# Designing a minibinder for a Nostoc Knr4/Smi1-like protein

The target is a Knr4/Smi1-like domain-containing protein from Nostoc.

Target sequence: MINNIQKLRERLFTSGIVTNEQELQGCTSEEIAYIESKYGVLPKTYREILGLLGHSAGKLVRGSEFEFYFERLIKMNEWQRESLLESIAEGDECTTLPDNAFCICALHGDPWFIIADGQDDSCVYFLHDDCITIKEASKSVMDWIEGFVEQAEYLINRGLR

Starting binder: MYRSIKERKEYKKELLKEIEKALDNDDKGFAKTEDMQDDIFNLLHNDYGLSWDEIFKIVEKLI

Folding the sequences together gives this model.
Amino acid sequence: MINNIQKLRERLFTSGIVTNEQELQGCTSEEIAYIESKYGVLPKTYREILGLLGHSAGKLVRGSEFEFYFERLIKMNEWQRESLLESIAEGDECTTLPDNAFCICALHGDPWFIIADGQDDSCVYFLHDDCITIKEASKSVMDWIEGFVEQAEYLINRGLR
Amino acid sequence: MYRSIKERKEYKKELLKEIEKALDNDDKGFAKTEDMQDDIFNLLHNDYGLSWDEIFKIVEKLI
Repeated sequence: MINNIQKLRERLFTSGIVTNEQELQGCTSEEIAYIESKYGVLPKTYREILGLLGHSAGKLVRGSEFEFYFERLIKMNEWQRESLLESIAEGDECTTLPDNAFCICALHGDPWFIIADGQDDSCVYFLHDDCITIKEASKSVMDWIEGFVEQAEYLINRGLR
Repeated sequence: MYRSIKERKEYKKELLKEIEKALDNDDKGFAKTEDMQDDIFNLLHNDYGLSWDEIFKIVEKLI
């Protein structure tokens, strides 16, 4: 179980997900403040994750259809909101995201998001491709990221990543 | 891969069919690319509620 940012960092190196310091690059405080200026105060846990690995983390979340790292993350958030509004304008029954929802990852355009309400942690939600159904993907951001660590470890141990 | 709601839904339906067919045929090469692995992991976890342990057992049959 990963229960703090230092343990996450250690596991990234011991697992072989990250093989040198250059592969692990975090967001600056200015980049994090930019997110917060648009969406609200991020959970402390997610701020720590962004500060550790927001720009790169070796083999973590490396698939071509993911939008997880900062360079793609801001545009993905704008697209998620625009896409829902476009679908509604075309007559589809779609939800909207709360103003303080921040999408922390997407795969094929299907997003995981958290609530930027200043709590120390957030559940991680997933918006399904019906554009209506939201369910809890994880009870915490750290549990959510641990899932990706486990996926990467599985593949590394089999020589596939 | 797909951006429209309809296209993403159809992709997921076809992927599930392909996974089942690959399991029936013992297709060890089905899940060897990173993108296919990611798609399988997250389809099974997010859409079908499987645990990571259950998913890894399935994927082991496809690599």

Nothing here was measured: all structures and outcomes are computed predictions.

## The binder's middle helix

Round 1. The starting design is our first incumbent, the design to beat. Its Asp35 hydrogen-bonds to target Ser64, and its Gln37 rests against target Leu155. Would you expect D35S/Q37T to improve, impair or maintain binding?

Prediction: Likely maintains it, so the incumbent stays. Binder Thr37 still reaches target Leu155, while the serine has no lasting partner. The bonds to target Ser64 appear dispensable here.

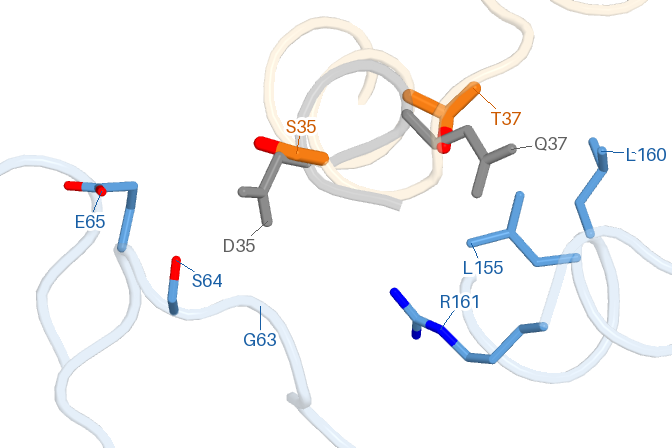
D35S/Q37T, with old side chains gray, new ones orange, and target residues, including Ser64 and Leu155, blue. In every panel, a dashed line is a polar contact in that particular model; some don't hold up in repeat predictions, and the text doesn't count them.

Round 2. Binder Lys9 lies against target Asp129 and Asp130, and binder Phe41 against target Gln151, Tyr154 and Leu155. Does K9V/F41Q leave binding intact?

Prediction: No, it impairs binding severely, and the binder cannot be placed reliably. Exchanging an aromatic ring for a polar amide may weaken a hydrophobic patch, though removing a positive charge beside acidic residues could also matter.

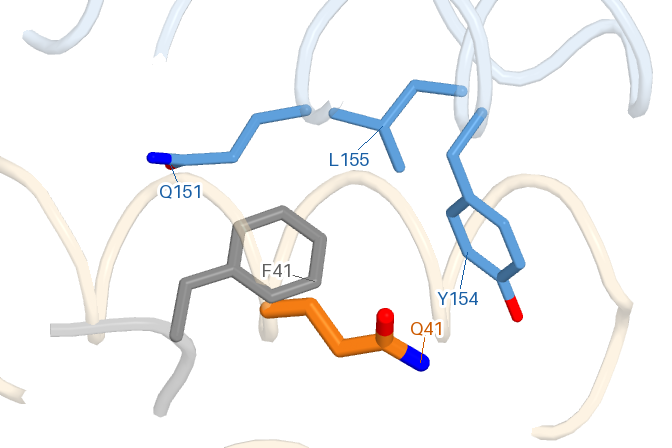
F41Q overlaid on the earlier pose, beside target Gln151, Tyr154 and Leu155.

## The binder's two ends

Round 3. Binder Tyr2 has no stable contact. Binder Glu60 hydrogen-bonds to target Tyr154 and forms a salt bridge with target Arg158; binder Ile63 touches both, plus target Leu160. True or false: compared with the incumbent, Y2K/E60K/I63M changes binding very little?

Prediction: True, and the mutations are dropped. In a shifted pose, binder Lys2 meets target Trp79 and Glu82, binder Lys60 has no steady partner, and binder Met63 keeps only target Leu160. Gains at one end may offset losses at the other.

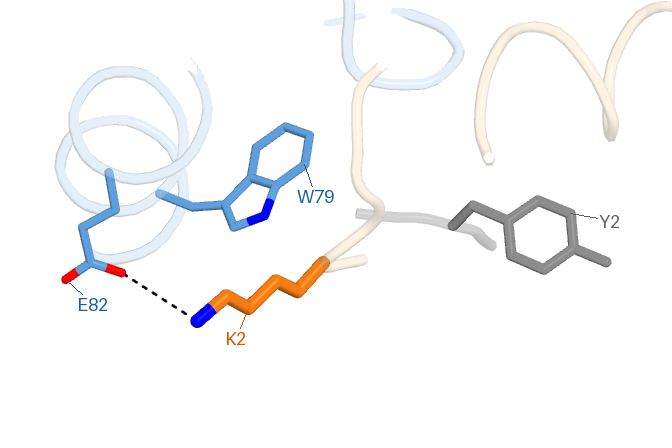
Y2K near target Trp79 and Glu82, with the old binder overlaid on the new pose.

Round 4. E60L changes only binder Glu60, the partner of target Tyr154 and Arg158. Will the target be bound less tightly?

Prediction: No, more tightly, and E60L is carried forward. The leucine makes no lasting contact, but the pose moves: binder Tyr2 reaches target Ser83 and Glu86, and binder Arg8 hydrogen-bonds to target Gln80. The benefit seems indirect, perhaps arising from this repositioning.

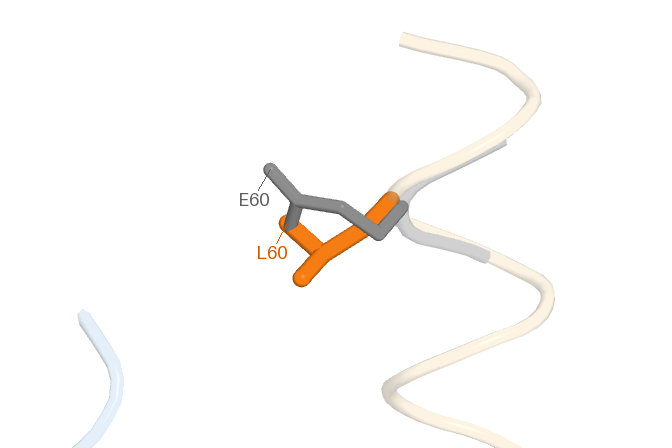
E60L, with the old binder overlaid on the new pose and no target residue close enough to draw.

## Charged contacts across the interface

Round 5. Binder Asp38 touches target Gly63 and forms a salt bridge with target Arg161. Is D38N likely to improve, impair or maintain binding?

Prediction: Likely impairs it greatly. The asparagine hydrogen-bonds to target Arg161 and the backbone of target Arg62, but the contacts just gained by binder Tyr2 and Arg8 disappear. Since asparagine is similar in size but neutral, the negative charge probably matters.

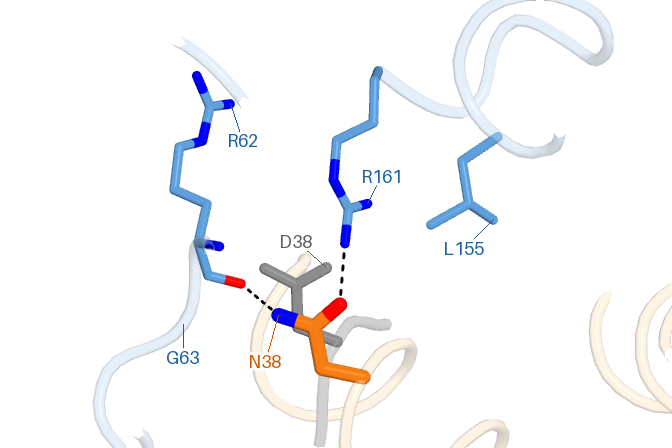
D38N beside target Arg62, Gly63 and Arg161.

Round 6. Binder Arg3, in the N-terminal loop, forms a salt bridge with target Glu65. Does R3M leave binding intact?

Prediction: No, it impairs binding. Methionine merely grazes target His108, and binder Tyr11 loses its hydrogen bond to target Glu65. That acidic residue now sits near binder Asp39, so attraction may have given way to repulsion.

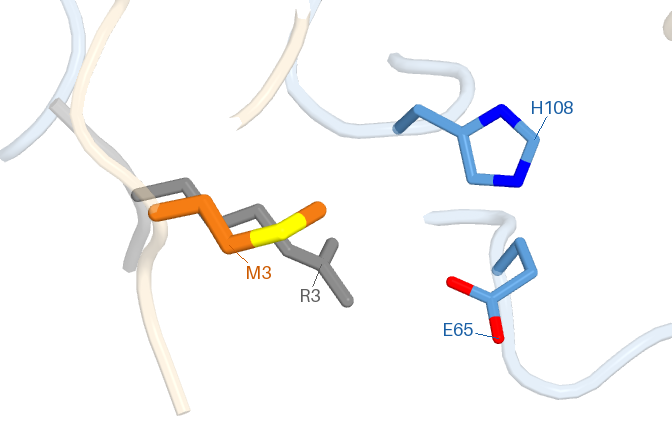
R3M with target Glu65 and His108.

Round 7. Binder Leu43 leans on target His108. In the binder's third helix, Asp53 hydrogen-bonds to target Tyr154 and pairs with target Arg158. True or false: L43A/D53I makes little difference to binding?

Prediction: False; binding deteriorates sharply, and no trustworthy pose emerges. Alanine offers less packing surface and isoleucine cannot form a salt bridge, so either mutation, or both, could be responsible.

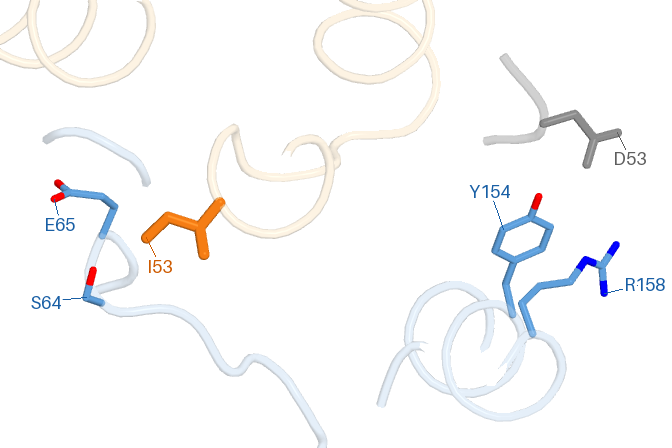
D53I overlaid on the earlier pose, with target residues including Tyr154 and Arg158.

## The target's aromatic patches and the binder's periphery

Round 8. Binder Tyr2 contacts target Trp79, Ser83 and Glu86, binder Asp26 has no steady partner, and binder Asn46 touches only target Leu107. Will the target be held less tightly after Y2K/D26G/N46Y?

Prediction: No, more tightly, and this becomes the incumbent. Binder Tyr46 nestles among target Phe66, Leu107, Trp112 and Phe148 and hydrogen-bonds to target Gln151. Binder Lys2 forms salt bridges with target Glu82 and Glu86, while the glycine stays uninvolved. Both aromatic packing and charge pairing plausibly help.

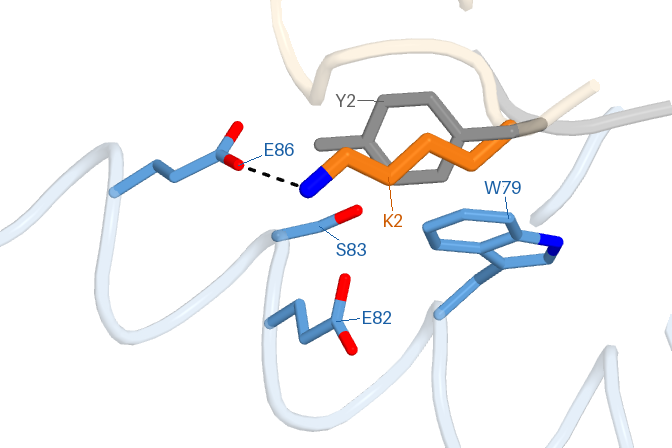
Y2K among target Trp79, Glu82, Ser83 and Glu86.

Round 9. Binder Phe56 covers target Tyr154, Arg158 and Leu160. What is your estimate: does F56A improve, impair or maintain binding?

Prediction: Likely maintains it, and the incumbent keeps its phenylalanine. Alanine only brushes the same residues, suggesting that the ring contributes less than its contacts imply.

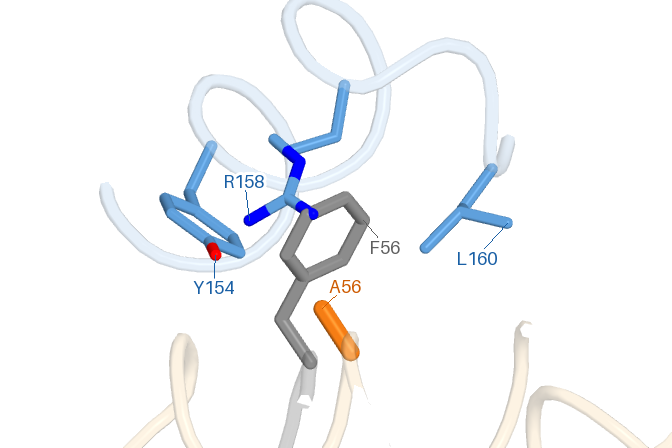
F56A facing target Tyr154, Arg158 and Leu160.

Round 10. Asp24, in the binder's first helix, has no persistent target contact. Does binding survive D24E?

Prediction: Yes, essentially untouched, and the mutation is not kept. Glutamate also finds no partner, and a longer side chain of equal charge probably matters little here.

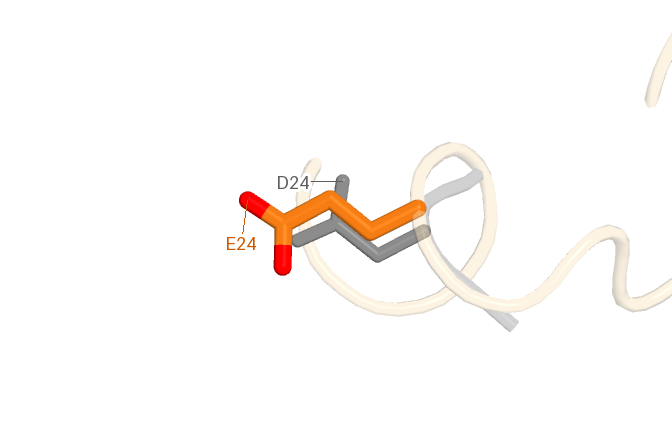
D24E, with no target residue near enough to show.

Round 11. Binder Tyr46 occupies the patch around target Trp112. Binder Asp47 hydrogen-bonds to target His108, near the like-charged target Asp110, and binder Phe56 still covers target Tyr154, Arg158 and Leu160. True or false: Y46N/D47S/F56A changes binding very little?

Prediction: False; binding deteriorates. The asparagine retains only target Leu107, the serine skims target His108, and the alanine touches target Tyr154. Because F56A alone is tolerated, lost tyrosine packing is a likely cause, though D47S may contribute.

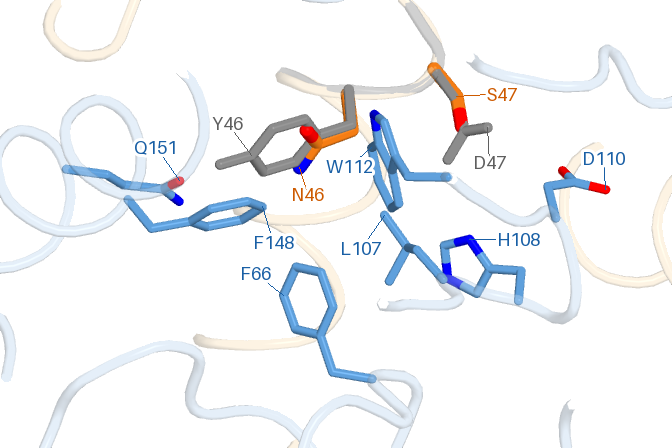
Y46N/D47S with target Phe66, Leu107, His108, Trp112 and their neighbours.

## Around target Trp79, His108 and Tyr154

Round 12. Binder Arg8 hydrogen-bonds to target Gln80, Ser83 and Gly109 and pairs with target Asp110. Binder Trp52 lies along target Glu150, Gln151 and Tyr154. Will the target be bound less tightly after R8H/W52F?

Prediction: No, more tightly, and both mutations are kept. Binder His8 fits against target Trp79, His108 and Gly109, hydrogen-bonding to the backbone of target His108. Binder Phe52 retains target Gln151 and Tyr154. The compact histidine may let the binder's N-terminal region settle better, although neither mutation is tested alone.

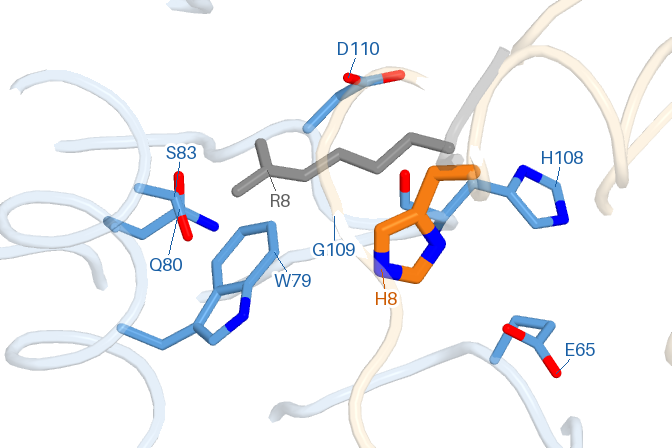
R8H amid target residues including Trp79, His108, Gly109 and Asp110.

Round 13. Binder His8 sits by target Trp79 and His108, and binder Tyr46 by target Phe66, Trp112 and Phe148. Would restoring the original residues with H8R/Y46N improve, impair or maintain binding?

Prediction: Likely impairs it. Arginine recovers its polar contacts but gives up target Trp79, while asparagine again reaches only target Leu107. Both variants containing Y46N fare worse, which supports a role for the tyrosine without isolating it.

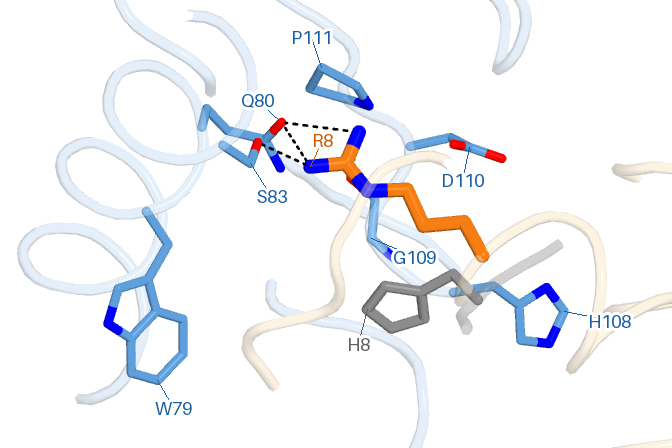
H8R near target Trp79, Gln80, Ser83 and Asp110.

Round 14. Binder Arg3 pairs with target Glu65 and bonds through its backbone to target Trp79. Binder Lys9 touches target Asp129, and binder Asp38 bridges target Arg62 and Arg161. Does R3S/K9R/D38Y leave binding intact?

Prediction: No, it impairs binding. The serine grazes target Trp79 and Glu86, the arginine bonds to target Asp129's backbone, and the tyrosine rests on target Arg62 and Leu155. Lost salt bridges probably outweigh these contacts, consistent with rounds 5 and 6.

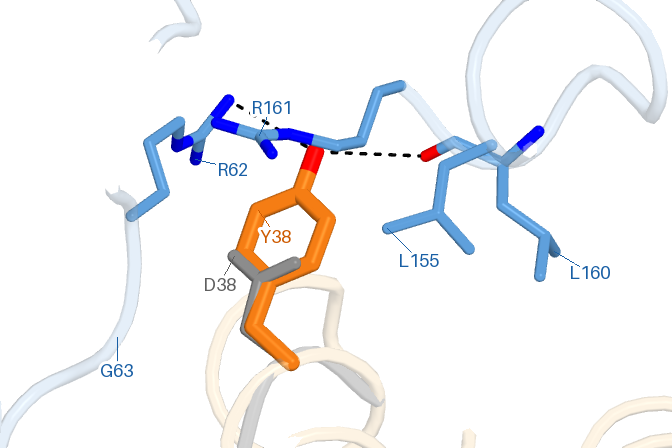
D38Y beside target Arg62, Leu155 and Arg161.

Round 15. Binder Ile5 touches target Trp79, Ser83 and Cys131, while binder Tyr11 lies against target Glu65 and His108. True or false: I5K/Y11H hardly alters binding?

Prediction: True, so the incumbent stands. Lysine keeps the isoleucine's contacts, reaches target Leu84 and hydrogen-bonds to target Gln80 and Gly109. Histidine scarcely reaches the tyrosine's partners, so the effects may cancel.

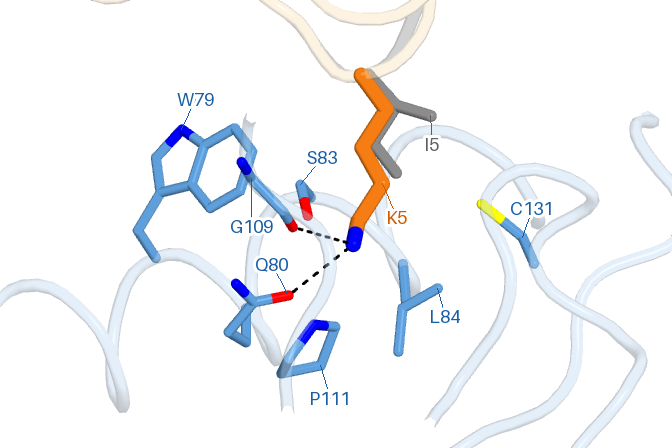
I5K surrounded by target residues including Trp79, Gln80, Leu84 and Gly109.

Round 16. Binder Ile5 sits by target Trp79, Ser83 and Cys131, while binder Phe41 and Phe52 together cover target Gln151, Tyr154 and Leu155. Will I5L/F41P/F52S loosen the hold on the target?

Prediction: Yes, greatly. The pose shifts, and although leucine keeps target Trp79 and Ser83, neither proline nor serine makes a lasting contact. Losing both rings probably undermines this side of the interface, and proline may also distort the binder's middle helix.

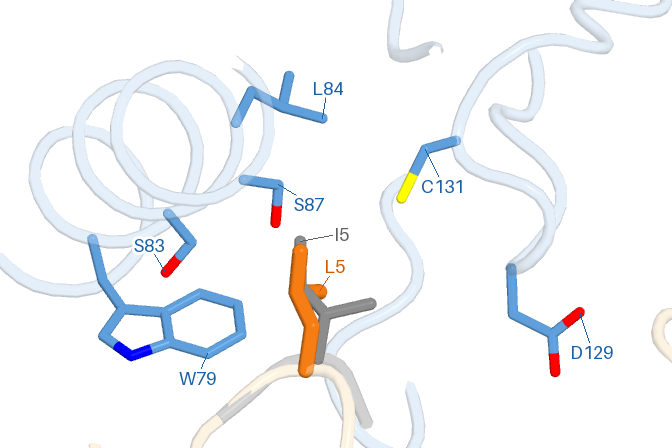
I5L near target Trp79, Ser83 and Cys131.

## The binder's third helix

Round 17. Binder Ile55 has no regular partner on the target. Should I55S improve, impair or maintain binding?

Prediction: Likely maintains it, and the isoleucine stays. Serine is equally uninvolved, and the contacts that rearrange around target Tyr154 seem to have little net effect.

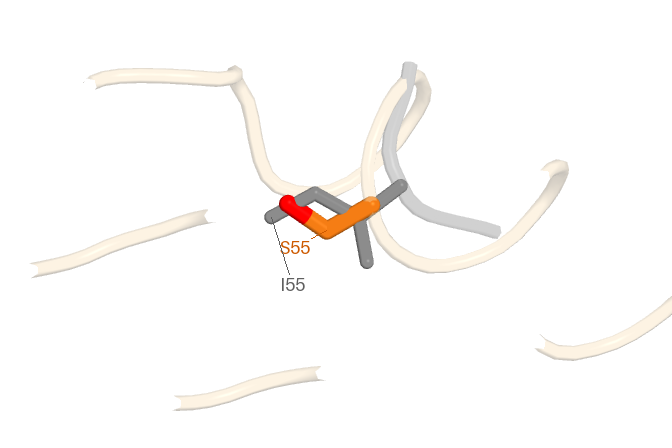
I55S, with no target residue within drawing range.

## What this target wants

The best design carries Y2K/R8H/D26G/N46Y/W52F/E60L. It is predicted to bind far better than the starting design, with a confidently modelled interface.

Final binder: MKRSIKEHKEYKKELLKEIEKALDNGDKGFAKTEDMQDDIFNLLHYDYGLSFDEIFKIVLKLI

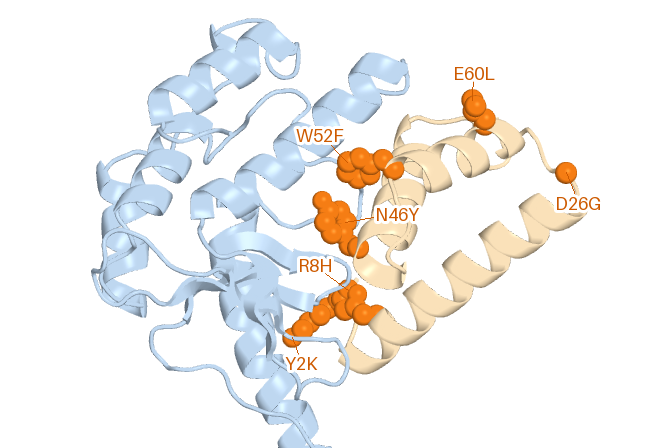
The final complex, with the target pale blue, the binder pale orange, and side chains that differ from the start as orange spheres.

The predictions favor rings against the target's aromatic and hydrophobic surfaces: binder Tyr46 among target Phe66, Leu107, Trp112 and Phe148; binder His8 beside target Trp79 and His108; and binder Phe41 and Phe52 around target Tyr154. Each preference is inferred from combined mutations.

They also favor complementary charges. Single mutations support an acidic residue at binder position 38, facing target Arg62 and Arg161, and a basic one at binder position 3, facing target Glu65. Less direct evidence supports the binder's Lys2, Leu43 and Asp53. Leucine is preferred to glutamate at binder position 60, apparently through its effect on the pose, while binder positions 24, 55 and 56 tolerate the substitutions tried.

The changes to avoid, according to the predictions, are neutralizing binder Asp38 or Arg3, trading the binder's rings at 41, 46 and 52 for smaller polar side chains, and probably placing proline in its middle helix.